How a Nanobody Meets Peptide-Methionine (R)-S-Oxide Reductase, One Change at a Time

The surface covered here is a patchwork. Two short helices, joined by a small loop, present a mix of positive, polar and greasy side chains. Beside them lies the edge of a strand, whose exposed backbone can pair with another chain, and a nearby loop carries one acidic and one basic residue. The target is peptide-methionine (R)-S-oxide reductase, an enzyme that repairs oxidized methionine. The binder is a nanobody, a single antibody domain that reaches its target mainly through three loops, CDR1, CDR2 and CDR3.

Every structure here, and every gain, loss or neutral effect, is a computed estimate and not a measurement.

Target sequence: MPDSDNTNTAKSEQDWKRELSPNQFKVLREHATEYPGTSPLNDEKRQGVYRCAGCGQPLYASDTKYESGSGWPSFWEPIAGAVETSTDHKLAYPRTEVHCANCKGHLGHVFDDGPQPTGKRYCMNGIAMTFVPSGKSG

Starting nanobody sequence: QVQLVESGGGLVRTGGSLRLSCAASGSTSGINAMKWYRQAPGLQREWIATIERDGRTYYASSVEGRFTGSRENEETVYLYLNNLEPEDTAVYYCEVKDVRESVRYWGQGTQVTVSS

Residues are numbered sequentially along each chain, not by an antibody scheme. On the target, the helices contribute Gln14 to Glu19 and Pro22 to Lys26, with Leu20 and Ser21 between them. The strand runs through Thr130, Phe131, Val132 and Pro133, and the charged loop holds Glu44 and Arg46. In the starting model, the nanobody's CDR1 and CDR2 lie over the helices, while CDR3 meets the strand and the charged loop. Each variant below is compared with the parent, meaning the best design so far; at first, that is the starting nanobody.

What happens if CDR2 and CDR3 change together, through Glu52Tyr + Asp54Glu + Ser102Thr? Prediction: strongly deleterious, so the parent stays. In the parent, Glu52 hydrogen-bonds to target Ser21 and to the backbone of Asn23, and Ser102 bonds to Thr130 and Phe131. Asp54 only grazes Asn23. The variant gives no trustworthy placement for any of the three new residues. Tyrosine lacks glutamate's negative charge, which may matter beside Ser21 and Asn23, but the three changes cannot be separated.

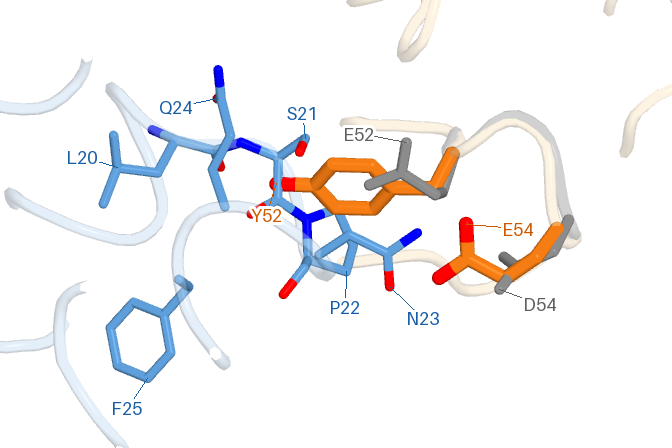
Glu52Tyr and Asp54Glu laid onto the parent's pose, with the old side chains gray, the new ones orange and target residues including Ser21, Pro22 and Asn23 blue. Only one of the repeated predictions is pictured each time, with dashes for its possible hydrogen bonds; the discussion ignores those that don't recur across predictions.

Could larger or greasier side chains help at the edges, as in Asn32Ile + Tyr59Gln + Val99Phe? Prediction: the modelled interface deteriorates badly, and the parent is kept. Asn32 in CDR1 and Tyr59 in CDR2 make only slight contact, with target Ile127 and Gln14. Val99 in CDR3 does more, resting against Thr130 and pairing backbone to backbone with Phe131. None of the replacements has a reliable modelled position. Phenylalanine's extra bulk beside the strand is a possible cause, though this combination cannot prove it.

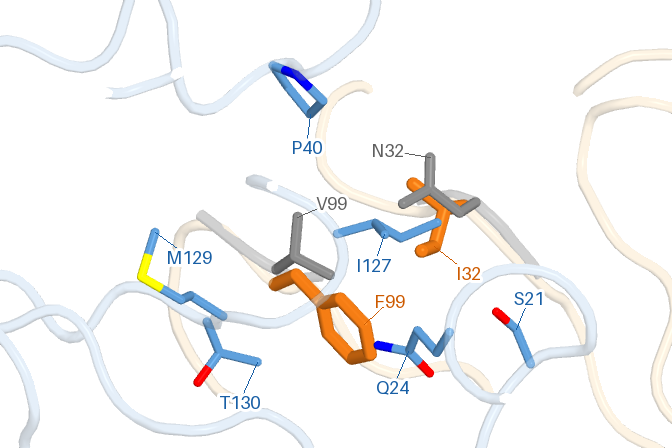
Val99Phe and Asn32Ile, drawn with target residues including Ser21, Ile127 and Thr130.

Does Tyr59, at the rim of CDR2, matter by itself? Try Tyr59Asn. Prediction: this variant is less likely to bind, by the model, and the parent remains. Tyr59 has only a faint contact with target Gln14, and Asn59 has no lasting contact at all. So small a difference at the interface does not explain the result. Losing a large aromatic ring may be part of it, by inference.

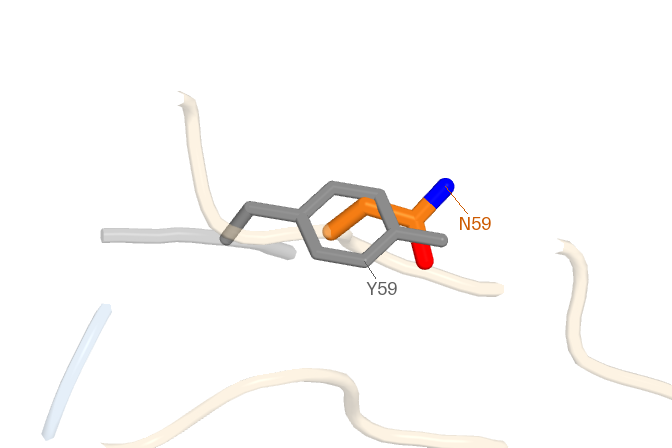
Tyr59Asn at the rim of CDR2, where no target residue is close enough to be drawn.

What if three side chains become leucine: Arg56Leu + Val99Leu + Glu101Leu? Prediction: disfavored by the calculation, and the parent is unchanged. Arg56 packs on target Pro22 and hydrogen-bonds to Asn23, with its positive charge close to that of Lys26. Leu56 still packs there, touching Pro22, Asn23 and Lys26. The CDR3 end fares differently: Leu99 and Leu101 hold no steady contact, and the salt bridge from Glu101 to target Arg46 is gone. The nanobody also shifts, costing Arg100 its contacts with Pro40 and Glu44. New hydrogen bonds from Glu52 to Asn23, Tyr58 to Glu30 and the backbone of Ser61 to Gln14 accompany the shift. Uncharged leucine cannot replace Glu101's salt bridge, a plausible part of the loss, but the effects are not isolated.

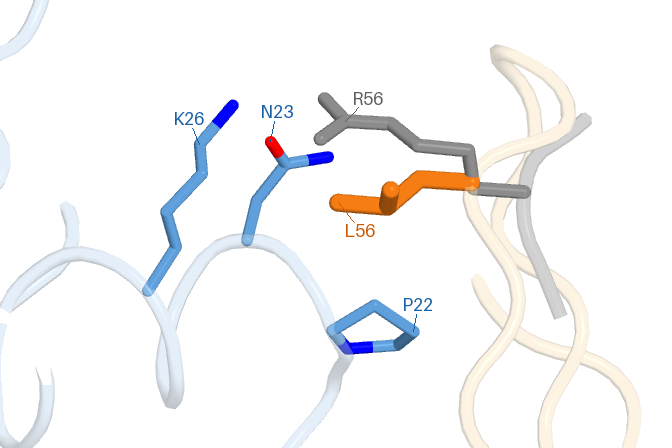
Arg56Leu in CDR2, beside target residues Pro22, Asn23 and Lys26.

Asp54 sits in CDR2 and only just reaches target Asn23. Can it become threonine, as Asp54Thr? Prediction: the effect is strongly negative, and the parent stays. The model finds no dependable placement for Thr54. The parent's slight contact is too little to account for such a large drop. Threonine removes a negative charge, which may count for more than the contact suggests.

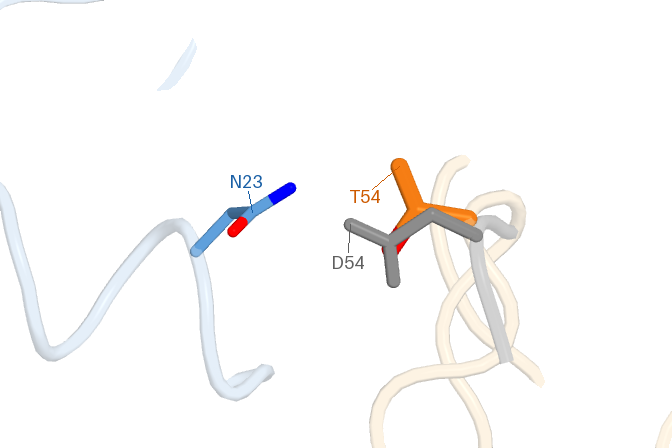
Asp54Thr in CDR2, with target residue Asn23.

Lys35 in CDR1 extends to the first helix, where its side chain hydrogen-bonds to the backbone of target Arg18 and Glu19. Would a shorter, ring-shaped side chain serve, as in Lys35His? Prediction: strongly deleterious; the parent is retained. His35 cannot be placed with confidence, so neither bond can be counted on. Histidine is shorter than lysine and less reliably charged, and the reach of the longer chain is probably what is missed.

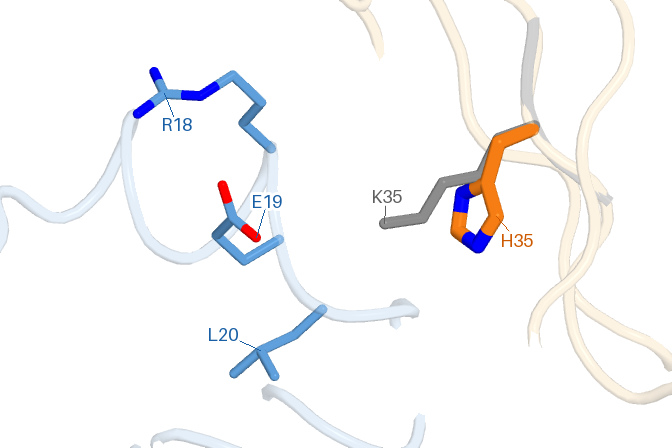
Lys35His laid onto the parent's pose, near target residues Arg18, Glu19 and Leu20.

Arg100 in CDR3 has mixed surroundings: it packs on target Pro40 and Glu44 and forms a salt bridge with Glu44, yet its charge lies close to that of Arg46. What does Arg100Tyr do? Prediction: the variant is much less likely to bind, by the model, so nothing is carried forward. The parent's contacts, including a hydrogen bond from the backbone of residue 100 to Arg46, have no reliable counterpart in the variant. A rigid aromatic ring may simply fit poorly where a flexible chain lay.

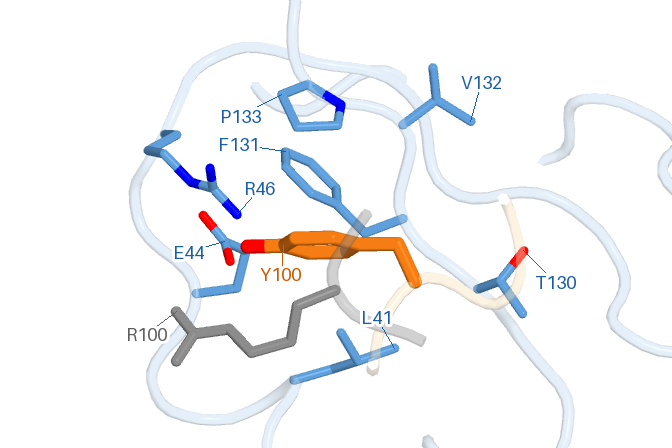
Arg100Tyr laid onto the parent's pose, with target residues including Glu44, Arg46 and Phe131.

Now take position 56 alone. Arg56 packs on target Pro22 and bonds to Asn23, but sits near the like-charged Lys26. What of Arg56His? Prediction: strongly beneficial, and the parent now carries Arg56His. His56 keeps the packing on Pro22 and gives up the bond to Asn23. Nearby, Glu52 gains packing on Ser21 and a further hydrogen bond to Asn23. Histidine usually carries less positive charge than arginine, so reduced repulsion from Lys26 is a reasonable inference.

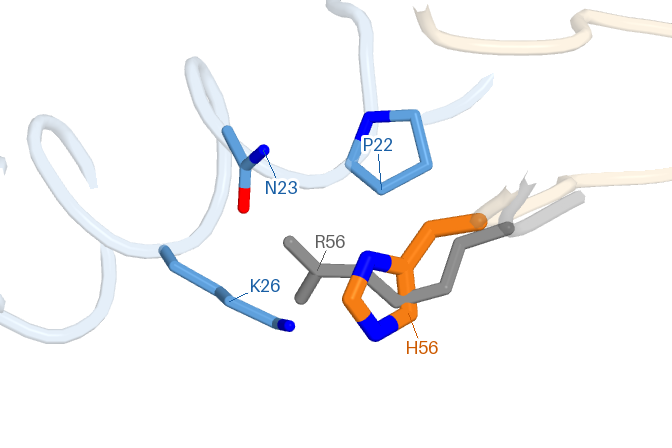
Arg56His in CDR2, with target residues Pro22, Asn23 and Lys26.

With His56 in place, can Lys35 be cut down to a small polar residue, Lys35Ser? Prediction: the modelled interface deteriorates sharply, and the parent keeps Lys35. The lysine's bonds to the backbone of target Arg18 and Glu19 are not reliably replaced, and Ser35 has no confident position. Serine is polar but far too short to stand in for lysine, which fits the loss.

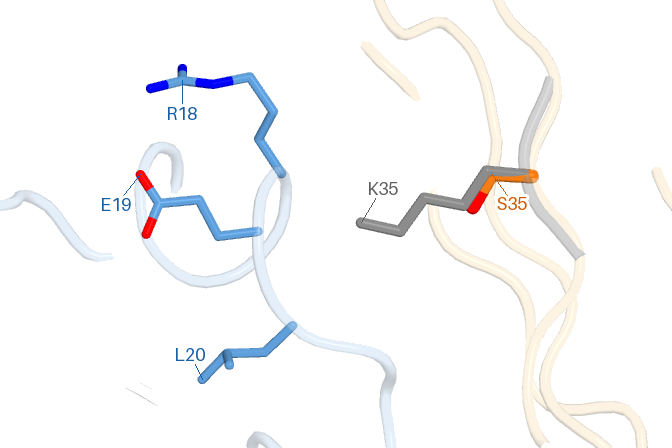
Lys35Ser laid onto the parent's pose, near target residues Arg18, Glu19 and Leu20.

Tyr58 in CDR2 lies across the helices, packing on target Lys17, Ser21, Pro22 and Phe25. Is any greasy side chain enough there, as in Tyr58Leu? Prediction: strongly disfavored by the calculation, leaving the parent as it was. Leu58 still packs on Lys17, Pro22 and Phe25, but not on Ser21, and the pose shifts. Asn32 loses a hydrogen bond to Ser21, Lys35 loses its bond to the Glu19 backbone, and Thr50 moves its packing from Ser21 to Pro22. A bond from His56 to Asn23 and a salt bridge from Glu64 to Lys17 do not make up for this. Leucine lacks a broad aromatic face, the likely shortfall.

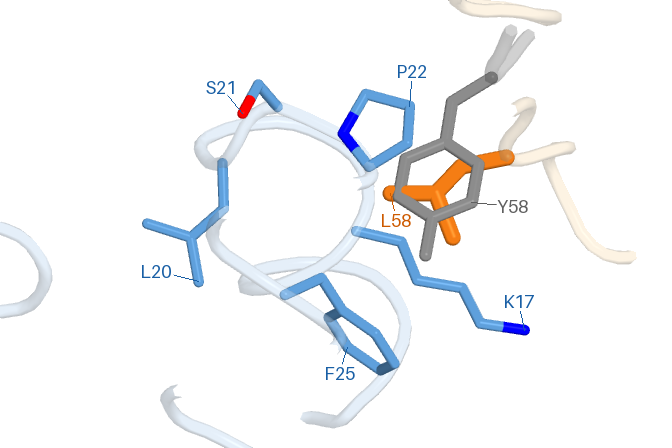
Tyr58Leu in CDR2, with target residues including Lys17, Ser21, Pro22 and Phe25.

Does the neighboring tyrosine need its hydroxyl group? Tyr59Phe removes only that. Prediction: neutral, so the parent is not replaced. In the current parent, the backbone of Tyr59 hydrogen-bonds to target Gln14; Phe59 shows no steady contact. That bond therefore seems to matter little. Keeping the aromatic ring may be enough, an inference consistent with the poorer result for asparagine.

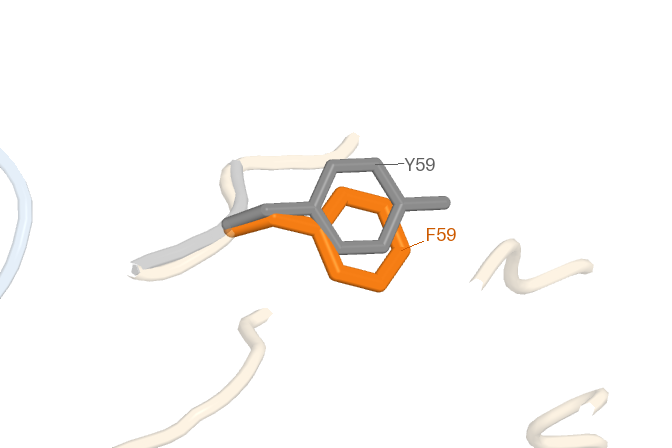
Tyr59Phe at the rim of CDR2, where no target residue is close enough to be drawn.

And the same removal one position earlier, Tyr58Phe? Prediction: essentially no change, and the parent stands. Phe58 packs on the same target residues as Tyr58: Lys17, Ser21, Pro22 and Phe25. Set beside the leucine result, this suggests that the aromatic ring does the work here and the hydroxyl adds little.

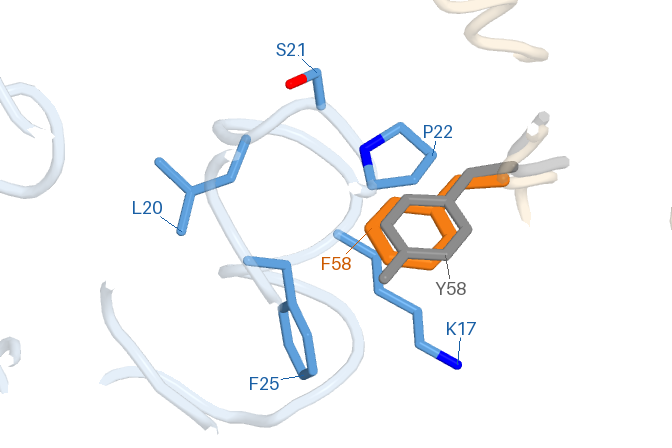
Tyr58Phe in CDR2, with target residues including Lys17, Ser21, Pro22 and Phe25.

Glu52 now hydrogen-bonds to target Ser21, to Asn23 and to the Asn23 backbone, while packing on Ser21, Pro22 and Asn23. Could an aromatic ring take over, as in Glu52Phe? Prediction: the effect is strongly negative, and the parent keeps Glu52. The model cannot settle Phe52 in a credible position. Phenylalanine's side chain can neither carry the charge nor form those hydrogen bonds, which probably explains much of the loss.

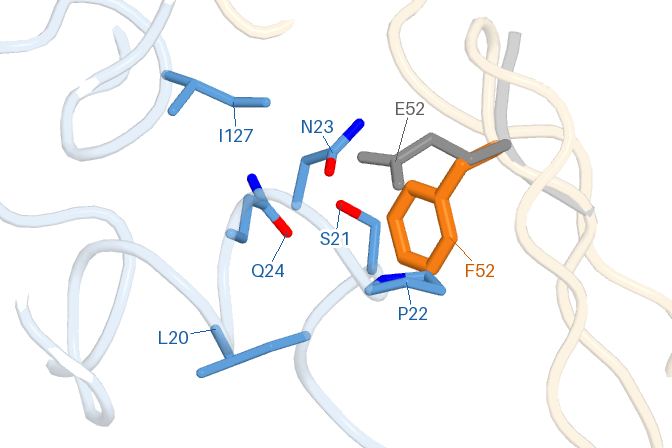
Glu52Phe laid onto the parent's pose, with target residues including Ser21, Pro22 and Asn23.

What if several polar contacts change at once, with Glu52Leu + Asp54Ser + Arg100Tyr? Prediction: strongly deleterious, and the parent is kept. At risk are Glu52's bonds to Ser21 and Asn23, a hydrogen bond from Asp54 to Asn23, and Arg100's salt bridge with Glu44. None of the three new residues has a dependable pose. Two negative charges disappear from CDR2, a likely handicap, though the share of each change is unknown.

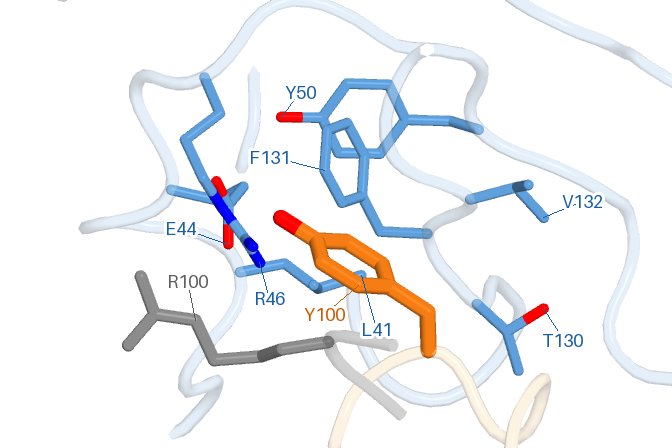
Arg100Tyr laid onto the parent's pose, with target residues including Glu44, Arg46 and Phe131.

Ser102 in CDR3 lies along the target strand, bonding to Thr130 and pairing with the backbone of Phe131. Is there room for a long charged chain, Ser102Arg? Prediction: the variant is much less likely to bind, by the model, and the parent stays. Arg102 has no reliable placement, so the strand contacts cannot be assumed to survive. Arginine is far larger than serine, and crowding against the strand is the simplest inference.

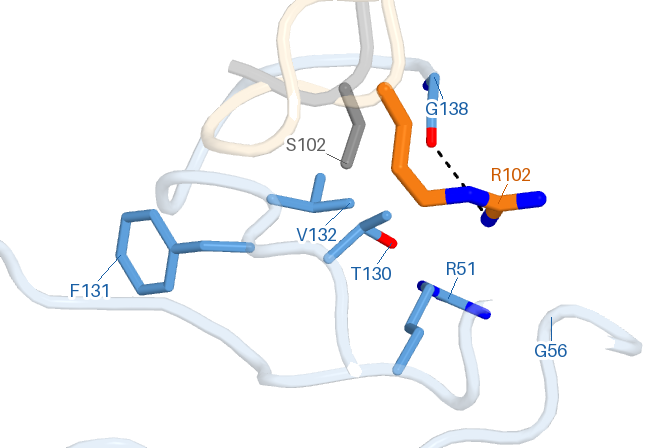
Ser102Arg in CDR3, with target residues including Thr130, Phe131 and Val132.

Finally for CDR3, what if three neighbors change together: Arg100Leu + Glu101Asp + Ser102Gly? Prediction: beneficial, and all three changes join Arg56His in the parent. Leu100 keeps the packing on target Pro40 and the backbone bond to Arg46, while losing the salt bridge with Glu44 and the nearby like charge. Asp101 gives up the salt bridge with Arg46 but pairs backbone to backbone with Phe131 and packs on Pro133. Gly102 keeps its backbone pairing with Phe131 and loses the bond to Thr130; Val99 no longer packs on Thr130. Compact side chains may suit this strand edge, but no single change can claim the gain.

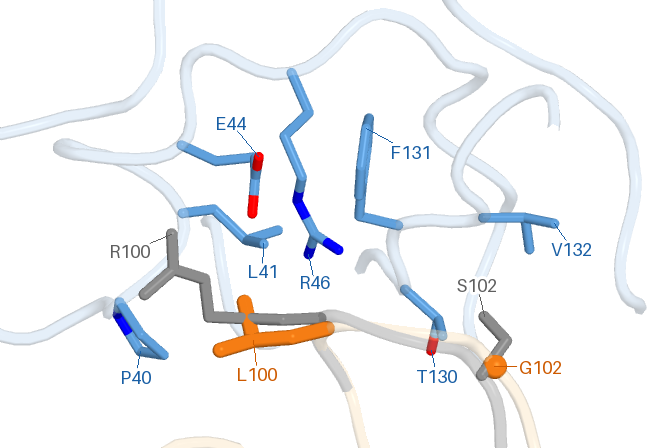
Arg100Leu and Ser102Gly in CDR3, with target residues including Pro40, Glu44, Arg46 and Phe131.

The best design overall carries Arg56His + Arg100Leu + Glu101Asp + Ser102Gly. It is predicted to be far better than the starting nanobody, with a confidently modelled interface. Whether it binds in reality is unknown.

Final nanobody sequence: QVQLVESGGGLVRTGGSLRLSCAASGSTSGINAMKWYRQAPGLQREWIATIERDGHTYYASSVEGRFTGSRENEETVYLYLNNLEPEDTAVYYCEVKDVLDGVRYWGQGTQVTVSS

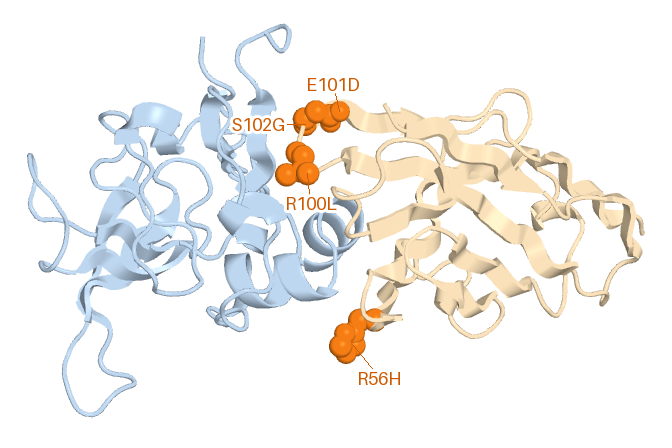
The whole final complex, with the target pale blue, the nanobody pale orange and the side chains that differ from the start shown as orange spheres.

What does this target want from a binder? Over the helices, the predictions favor a long, positively charged side chain at nanobody position 35, where lysine reaches the backbone of target Arg18 and Glu19; histidine and serine both fail there. They favor glutamate at 52, bonding around Ser21 and Asn23. Phenylalanine alone is strongly disfavored at that position, and tyrosine and leucine appear only in losing combinations. Aspartate at 54 also looks worth keeping, although its contacts explain little of its apparent importance.

Position 58 needs an aromatic ring against Lys17, Ser21, Pro22 and Phe25; tyrosine and phenylalanine serve equally, while leucine does not. Position 59 also tolerates either ring but not asparagine, despite having little contact. At 56, near Lys26, histidine is clearly preferred to arginine. Leucine was tried there only within a losing combination, so its own effect is open.

Along the strand, the predictions favor backbone pairing with Phe131 from positions 99, 101 and 102. Small residues suit 102, where arginine fails. Leucine at 100 and aspartate at 101 belong to a favorable set, but their separate contributions are unresolved. Tyrosine at 100 is best avoided. The salt bridges to Glu44 and Arg46 appear dispensable when the new CDR3 contacts form, which does not mean that either can be removed safely alone.